Interviewer: The target is an SRPBCC domain-containing protein from a Sphingobacteriales bacterium.

Target sequence: MDAQAYTTAVFSKTIAINAPAKLVWAALTEPHLMKQWMSPDNPLEIITDWTIDRPIFMRGSHYDMPFENYGMVLQCQPNVLLSYTHLSSVSNLADVAESYSILSFALAEEEGETMLTFNIRNFPTDAIYRHLAFYWNVTLEVLKRVVEGAVQL

Starting minibinder: MSEREVLVELLEKMLELLEELKGMDDDEIAEELDEFFEEEIEEVEETEKALILLREIYTVIFIKSDDAEDKEGGIEELIRIFRRILAEKRR

Backbone model:
């Protein structure tokens, strides 16, 4: 399979989160909230100012296995669209453009509920595709539960 | 059933899952984990902790996937970790 075939695959999932878009947005963009669904039990440091064309960098561990995630902010439209590129050290790929995937979070609010559409594209390998697809399929449910658990009626 | 009791039950099932993953290739592991998520956790509203732990299983196995001995060692380490968590939750 050539590299172009891998880069045309798309993982996409839409979930309903029973919370306003501003709360979902905060969970996606504020480092102390991101930690709650990304890595509540292990170290995670997120370094970014969410400036388009500037970095988003993550440093943490999975138990005793350290990792670093590299990326560049592509879109940051409050409460509407967040997108950044992603390469994790756990992939063992060289830090070159072809190794990066693109993550996108699109929010649409109706009647106090947010529809979150998440997708990943530009997978460098089939193994990365399978890993990120499973990881985010589960992680979106974690995000939903953490955000909904923070809302009290 | 309390959130603690649900987590204990899911941890016990995840420990059984980890034993079954030994000897499987990466495609088989991915299918088993995806099936476990869909059948055992996705419809259970009260335990994001179990989801976090399930995600860690696949992440550790992915990191160790280059070498079958490393992968089996990673599964054994996860079993020890999950048994420790289970013991803490039963107290």
């Amino acid at each position: 399979m050539d590299a172009q075939a891998y880069t045309t695959a798309v993982f996409s999932k839409t979930i309903a989160i029973n919370a306003p878009a501003k709360l979902v947005w905060a969970a996606l963009t504020e480092p102390h909230l991101m930690k709650q669904w990304m890595s509540p039990d292990n170290p995670l440091e997120i370094i970014t100012d969410w400036t388009i064309d500037r970095p988003i960098f993550m440093r943490g561990s999975h138990y005793d296995m350290p990792f670093e995630n590299y990326g560049m902010v592509l879109q940051c439209q409050p409460n509407v669209l967040l997108s950044y590129t992603h390469l994790s050290s756990v992939s063992n790929l060289a830090d070159v453009a072809e190794s990066y995937s693109i993550l996108s979070f699109a929010l649409a609010e109706e009647e106090g509920e947010t529809m979150l559409t998440f997708n990943i594209r530009n997978f460098p390998t089939d193994a990365i595709y399978r890993h990120l697809a499973f990881y985010w399929n589960v992680t979106l449910e974690v995000l939903k539960r953490v955000v909904e658990g923070a809302v009290q009626l | 059933m309390s959130e603690r009791e649900v987590l204990v039950e899911l941890l016990e099932k995840m420990l059984e899952l980890l034993e079954e993953l030994k000897g499987m290739d990466d495609d088989e592991i991915a299918e088993e984990l995806d099936e476990f998520f869909e059948e055992e956790i996705e419809e259970v509203e009260e335990t994001e902790k179990a989801l976090i732990l399930l995600r860690e299983i696949y992440t550790v196995i992915f990191i160790k996937s280059d070498d079958a001995e490393d992968k089996e060692g990673g599964i054994e380490e996860l079993i020890r970790i999950f048994r420790r968590i289970l013991a803490e939750k039963r107290r």

Designer: All structures and binding effects here are computed predictions, not experimental measurements.

Interviewer: What is the verdict on aspartate in place of Lys64, in the binder's third helix?

Designer: Strongly detrimental, as predicted. Lys64 grazes the target's Met65, while aspartate grazes Val90 and Asn92. Such faint contacts explain little, though the charge reversal may matter. The starting design remains our template, the best so far.

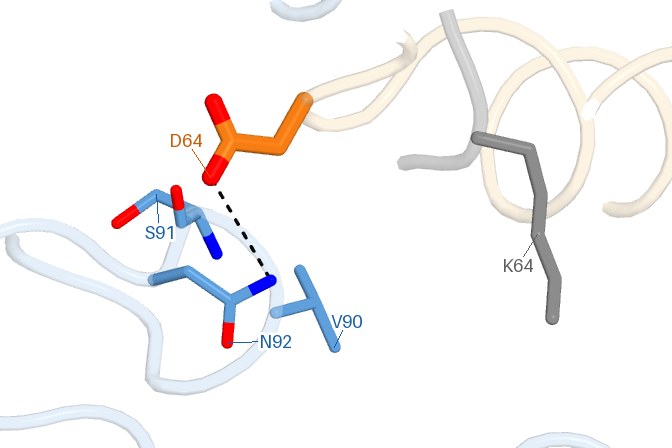
Aspartate (orange) in place of Lys64 (gray), with target Val90, Ser91 and Asn92 (blue). In every panel, a dashed line is a polar contact in that particular model; the text goes by what most predictions agree on, which may be fewer bonds.

Interviewer: Would histidine in place of Glu77, in the fourth helix, strengthen the binder's grip?

Designer: No, the modelled grip weakens. Glu77 has no steady target partner, and histidine only brushes the target's Asp64 and Met65, so the cause is unclear.

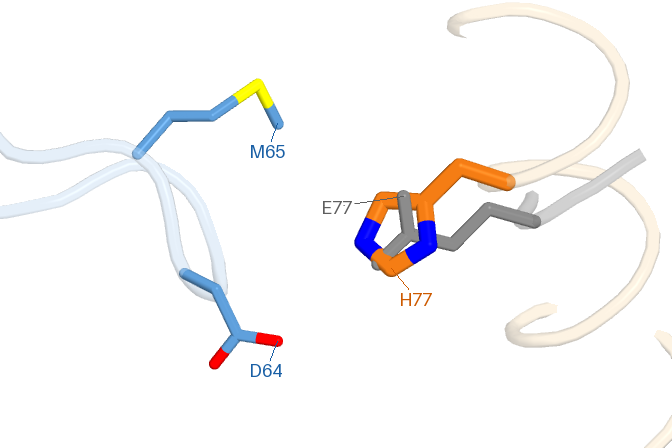
Histidine in place of Glu77, with target Asp64 and Met65.

Interviewer: Describe the change in affinity with phenylalanine in place of the binder's Ile63.

Designer: Predicted affinity falls. Either side chain rests on the target's Met65 and Val90, which suggests that this hydrophobic patch suits a compact, branched shape better than a ring.

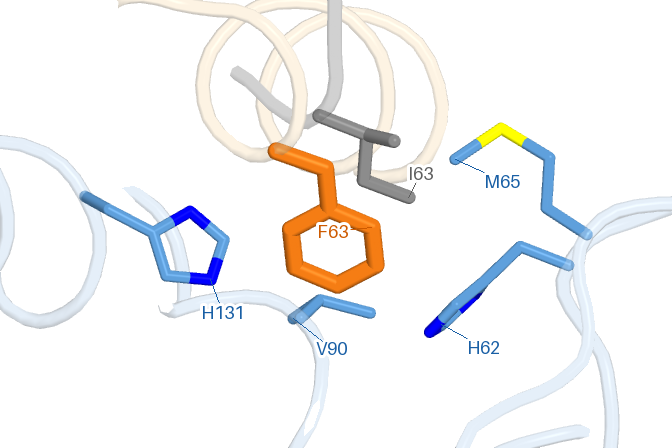
Phenylalanine in place of Ile63, with target His62, Met65, Val90 and His131.

Interviewer: Your verdict on threonine in place of Leu51, early in the binder's third helix?

Designer: Predicted to be very harmful. Leucine lies against the target helix bearing Val138, Glu141, Val142 and Arg145. With threonine, the binder cannot be placed reliably; a small, polar side chain probably covers that surface poorly.

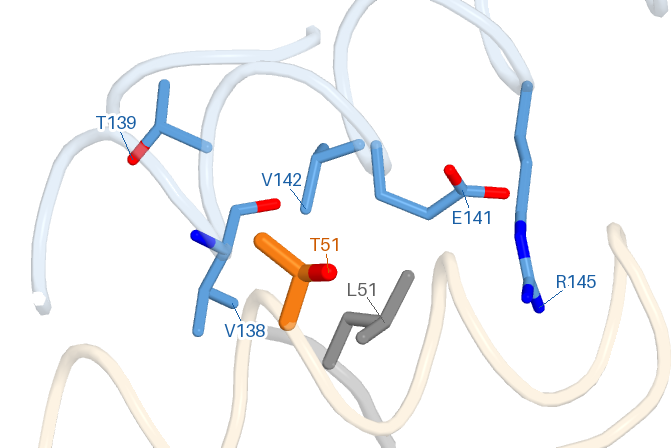
Threonine in place of Leu51, overlaid on the template's pose, with target Val138, Glu141, Val142 and Arg145.

Interviewer: Would tyrosine in place of the binder's Phe62 tighten its hold?

Designer: No, predicted binding stays roughly where it was, so the template keeps phenylalanine. The ring still meets the target's Val90, Ala127 and His131, though no longer Ser91, and binder Arg55 stops packing against target Met38. The added hydroxyl seems tolerated.

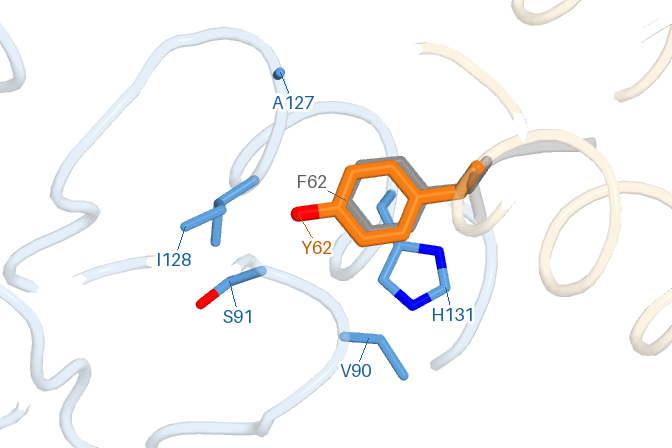
Tyrosine in place of Phe62, with target Val90, Ser91, Ala127 and His131.

Interviewer: How does affinity respond to tryptophan in place of the binder's Val60?

Designer: Predicted affinity falls sharply. Valine nestles against the target's Tyr63 and Met65, whereas tryptophan keeps only Met65. The indole is probably too bulky for this spot.

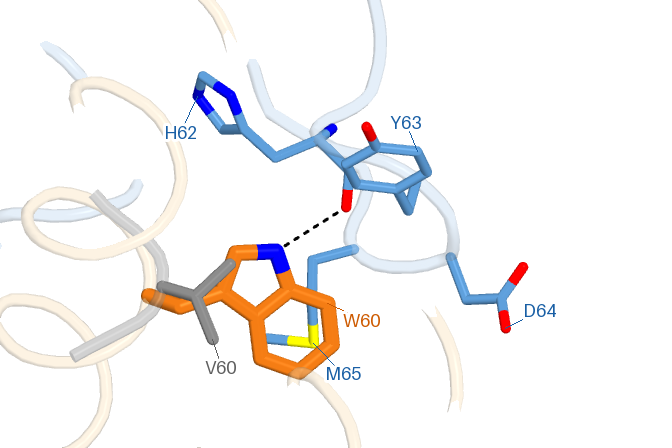
Tryptophan in place of Val60, with target Tyr63 and Met65.

Interviewer: And the verdict on leucine in place of Ile81, in the binder's fourth helix?

Designer: Strongly detrimental in the prediction. Both residues contact the target's Tyr63. Binder Arg55 loses its packing with target Met38, but that also happens in the neutral tyrosine step, so the contacts leave this drop unexplained.

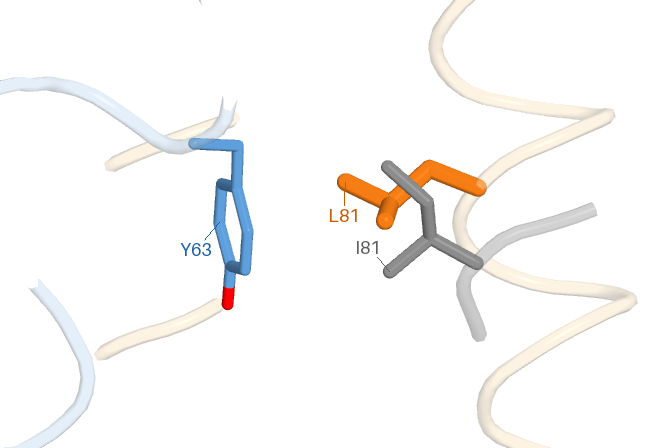
Leucine in place of Ile81, with target Tyr63.

Interviewer: Would glutamine in place of Arg55, midway along the binder's third helix, strengthen binding?

Designer: No, modelled binding is far weaker. Arginine hydrogen-bonds to the target's Thr139 and the backbone of Trp37 and Met38, while lying against Met38 and Tyr135. Glutamine keeps Tyr135 but bonds to the His131 backbone instead, and the binder shifts. It likely lacks the reach for arginine's network.

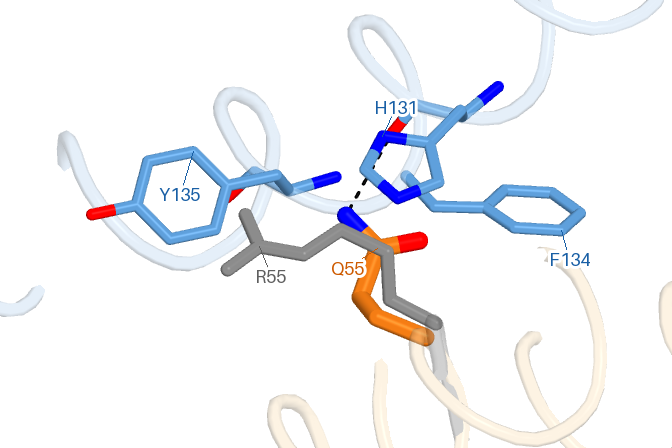
Glutamine in place of Arg55, with target His131, Phe134 and Tyr135.

Interviewer: Describe what methionine in place of the binder's Leu53 does to affinity.

Designer: Predicted affinity holds steady, and leucine stays. Either residue only skims the target's Tyr63. Contacts elsewhere rearrange, notably around target Arg145, with no apparent net gain.

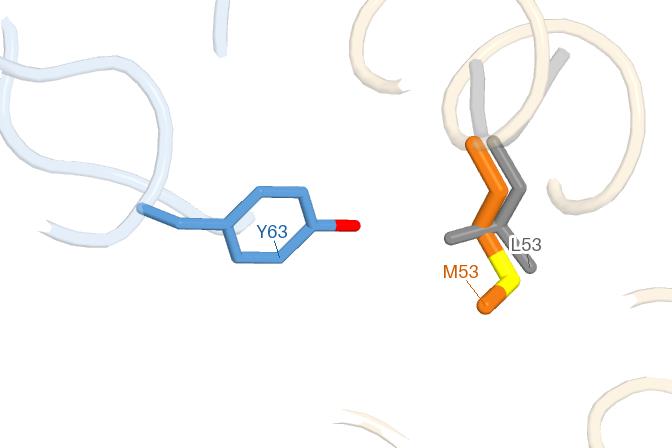
Methionine in place of Leu53, with target Tyr63.

Interviewer: What is the verdict on tryptophan in place of the binder's Arg55?

Designer: Predicted to be highly detrimental. Tryptophan settles against the target's His62, Val90, His131 and Tyr135 in a shifted pose, without arginine's hydrogen bonds. Aromatic packing apparently cannot replace them.

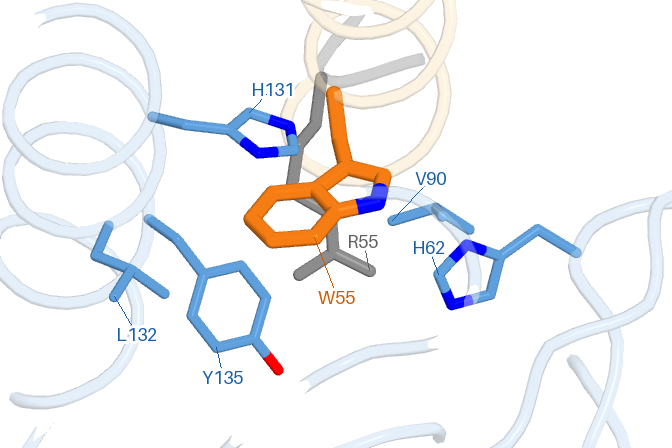
Tryptophan in place of Arg55, with target His62, Val90, His131 and Tyr135.

Interviewer: Would phenylalanine in place of the binder's Leu51 improve the grip?

Designer: No, the computed grip weakens greatly, although the ring meets the same target residues: Val138, Glu141, Val142 and Arg145. Taken with threonine, this suggests the site needs leucine's size and shape as well as its hydrophobicity.

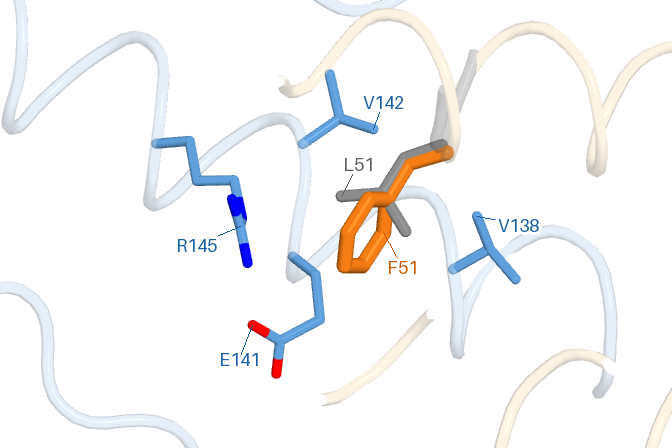
Phenylalanine in place of Leu51, with target Val138, Glu141, Val142 and Arg145.

Interviewer: How does affinity change with isoleucine in place of the binder's Arg55?

Designer: Predicted affinity drops steeply, and no trustworthy pose emerges. Isoleucine's side chain cannot hydrogen-bond. Like glutamine and tryptophan, it points to a need for arginine's long reach and multiple donors.

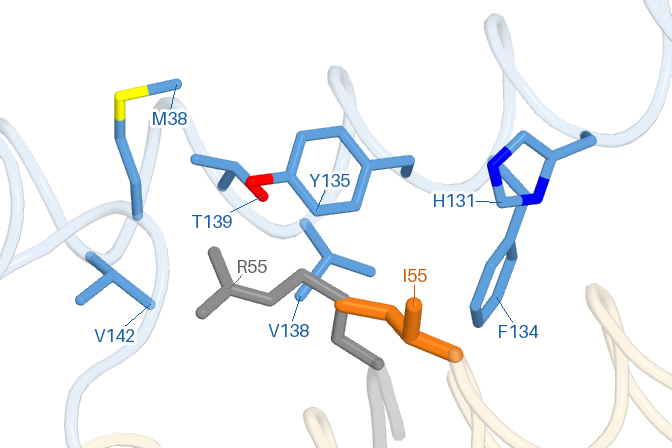
Isoleucine in place of Arg55, with target Met38, Tyr135 and Thr139.

Interviewer: Your verdict on methionine in place of Ile85, in the binder's fourth helix?

Designer: Beneficial in the prediction, so this becomes the template. Isoleucine has no steady target contact, while methionine just reaches the target's Tyr63. Binder Leu78 also gains contact with that ring, and binder Thr47 with target Arg145, though backbone hydrogen bonds to Arg145 are lost. The flexible side chain may help the helix settle around Tyr63.

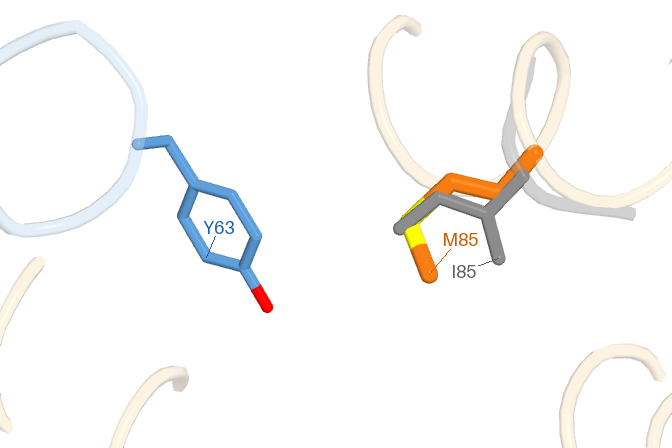
Methionine in place of Ile85, with target Tyr63.

Interviewer: Would leucine in place of Phe82, on that same helix, strengthen binding?

Designer: No, binding is expected to be far weaker, so phenylalanine stays. In the template it presses on the target's Tyr63. Leucine makes no lasting target contact, and binder Leu78 loses Tyr63 too. The larger ring plausibly holds this cluster together.

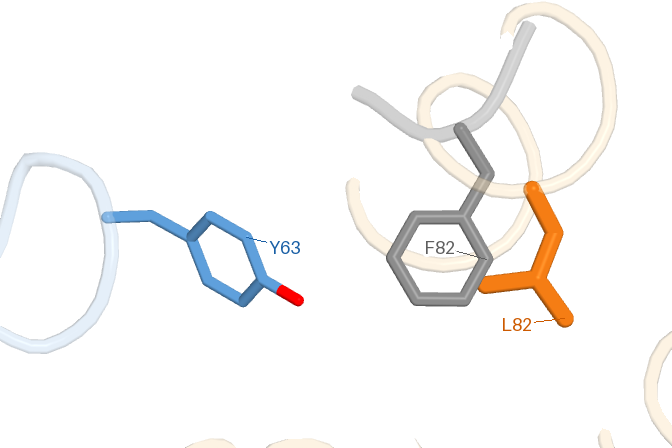
Leucine in place of Phe82, with target Tyr63.

Interviewer: Describe the effect on affinity of glutamine in place of Asp66, late in the binder's third helix.

Designer: Predicted affinity rises, and the substitution joins the template. Aspartate scarcely reaches the target's Val90, whereas glutamine hydrogen-bonds to its backbone, probably because it is longer and carries a donor. Elsewhere, target Arg145 gains a backbone hydrogen bond from binder Glu45 and a salt bridge with binder Glu46, while the second helix trades some packing contacts.

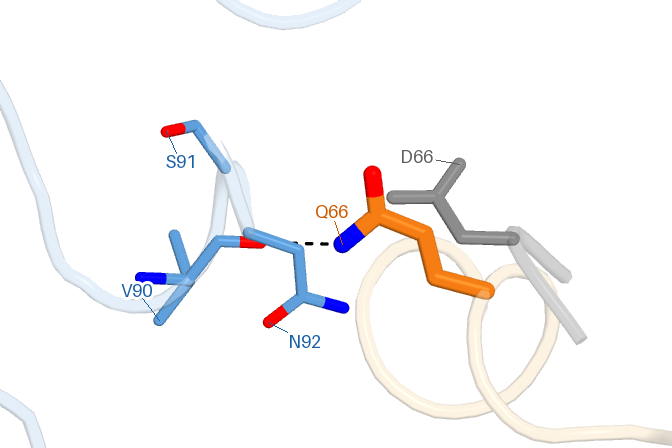
Glutamine in place of Asp66, with target Val90, Ser91 and Asn92.

Interviewer: What is the verdict on leucine in place of Glu45, in the binder's second helix?

Designer: Neutral, by prediction, so glutamate stays. The backbone hydrogen bond to the target's Arg145 survives. Leucine picks up target Glu141 as binder Leu51 loses it, which may be an even trade.

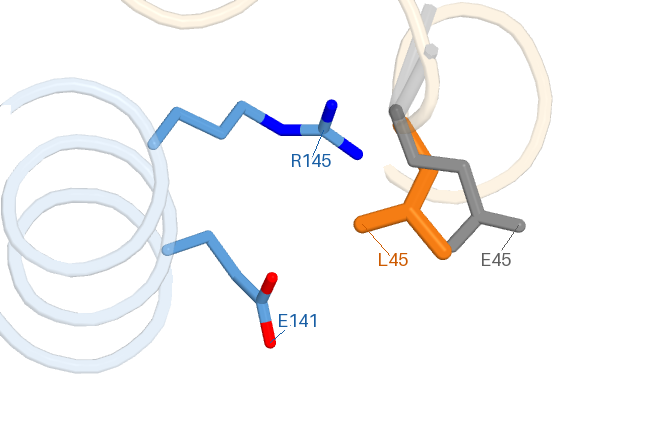
Leucine in place of Glu45, with target Glu141 and Arg145.

Interviewer: Which design comes out best overall?

Designer: The one with methionine in place of Ile85 and glutamine in place of Asp66. It is predicted to bind far better than the start, with a confidently modelled interface.

Final sequence: MSEREVLVELLEKMLELLEELKGMDDDEIAEELDEFFEEEIEEVEETEKALILLREIYTVIFIKSQDAEDKEGGIEELIRIFRRMLAEKRR

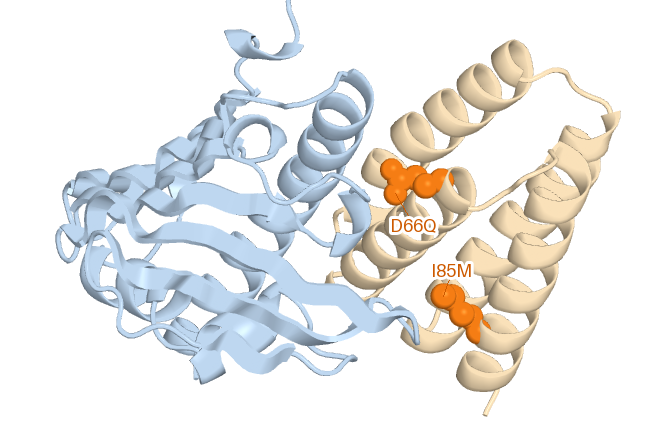
The final complex, with the target pale blue, the binder pale orange and the substituted side chains as orange spheres.

Interviewer: What does this target want from a binder?

Designer: The predictions favor a third helix anchored by Arg55, bonding to the target's Trp37, Met38 and Thr139, and by Leu51, fitted against target Val138 and Glu141. They favor compact, branched side chains at binder positions 60 and 63, beside target Met65. Binder position 62 accepts phenylalanine or tyrosine, and glutamine at 66 reaches the backbone of target Val90. On the binder's fourth helix, Ile81, Phe82 and Met85 are preferred around target Tyr63.

They disfavor replacing the binder's Arg55 or Leu51, putting large rings at 60 or 63, and using aspartate at 64 or histidine at 77. Even leucine at 81 or 82 is costly in the predictions, so keeping a position hydrophobic is not enough: shape appears to matter too.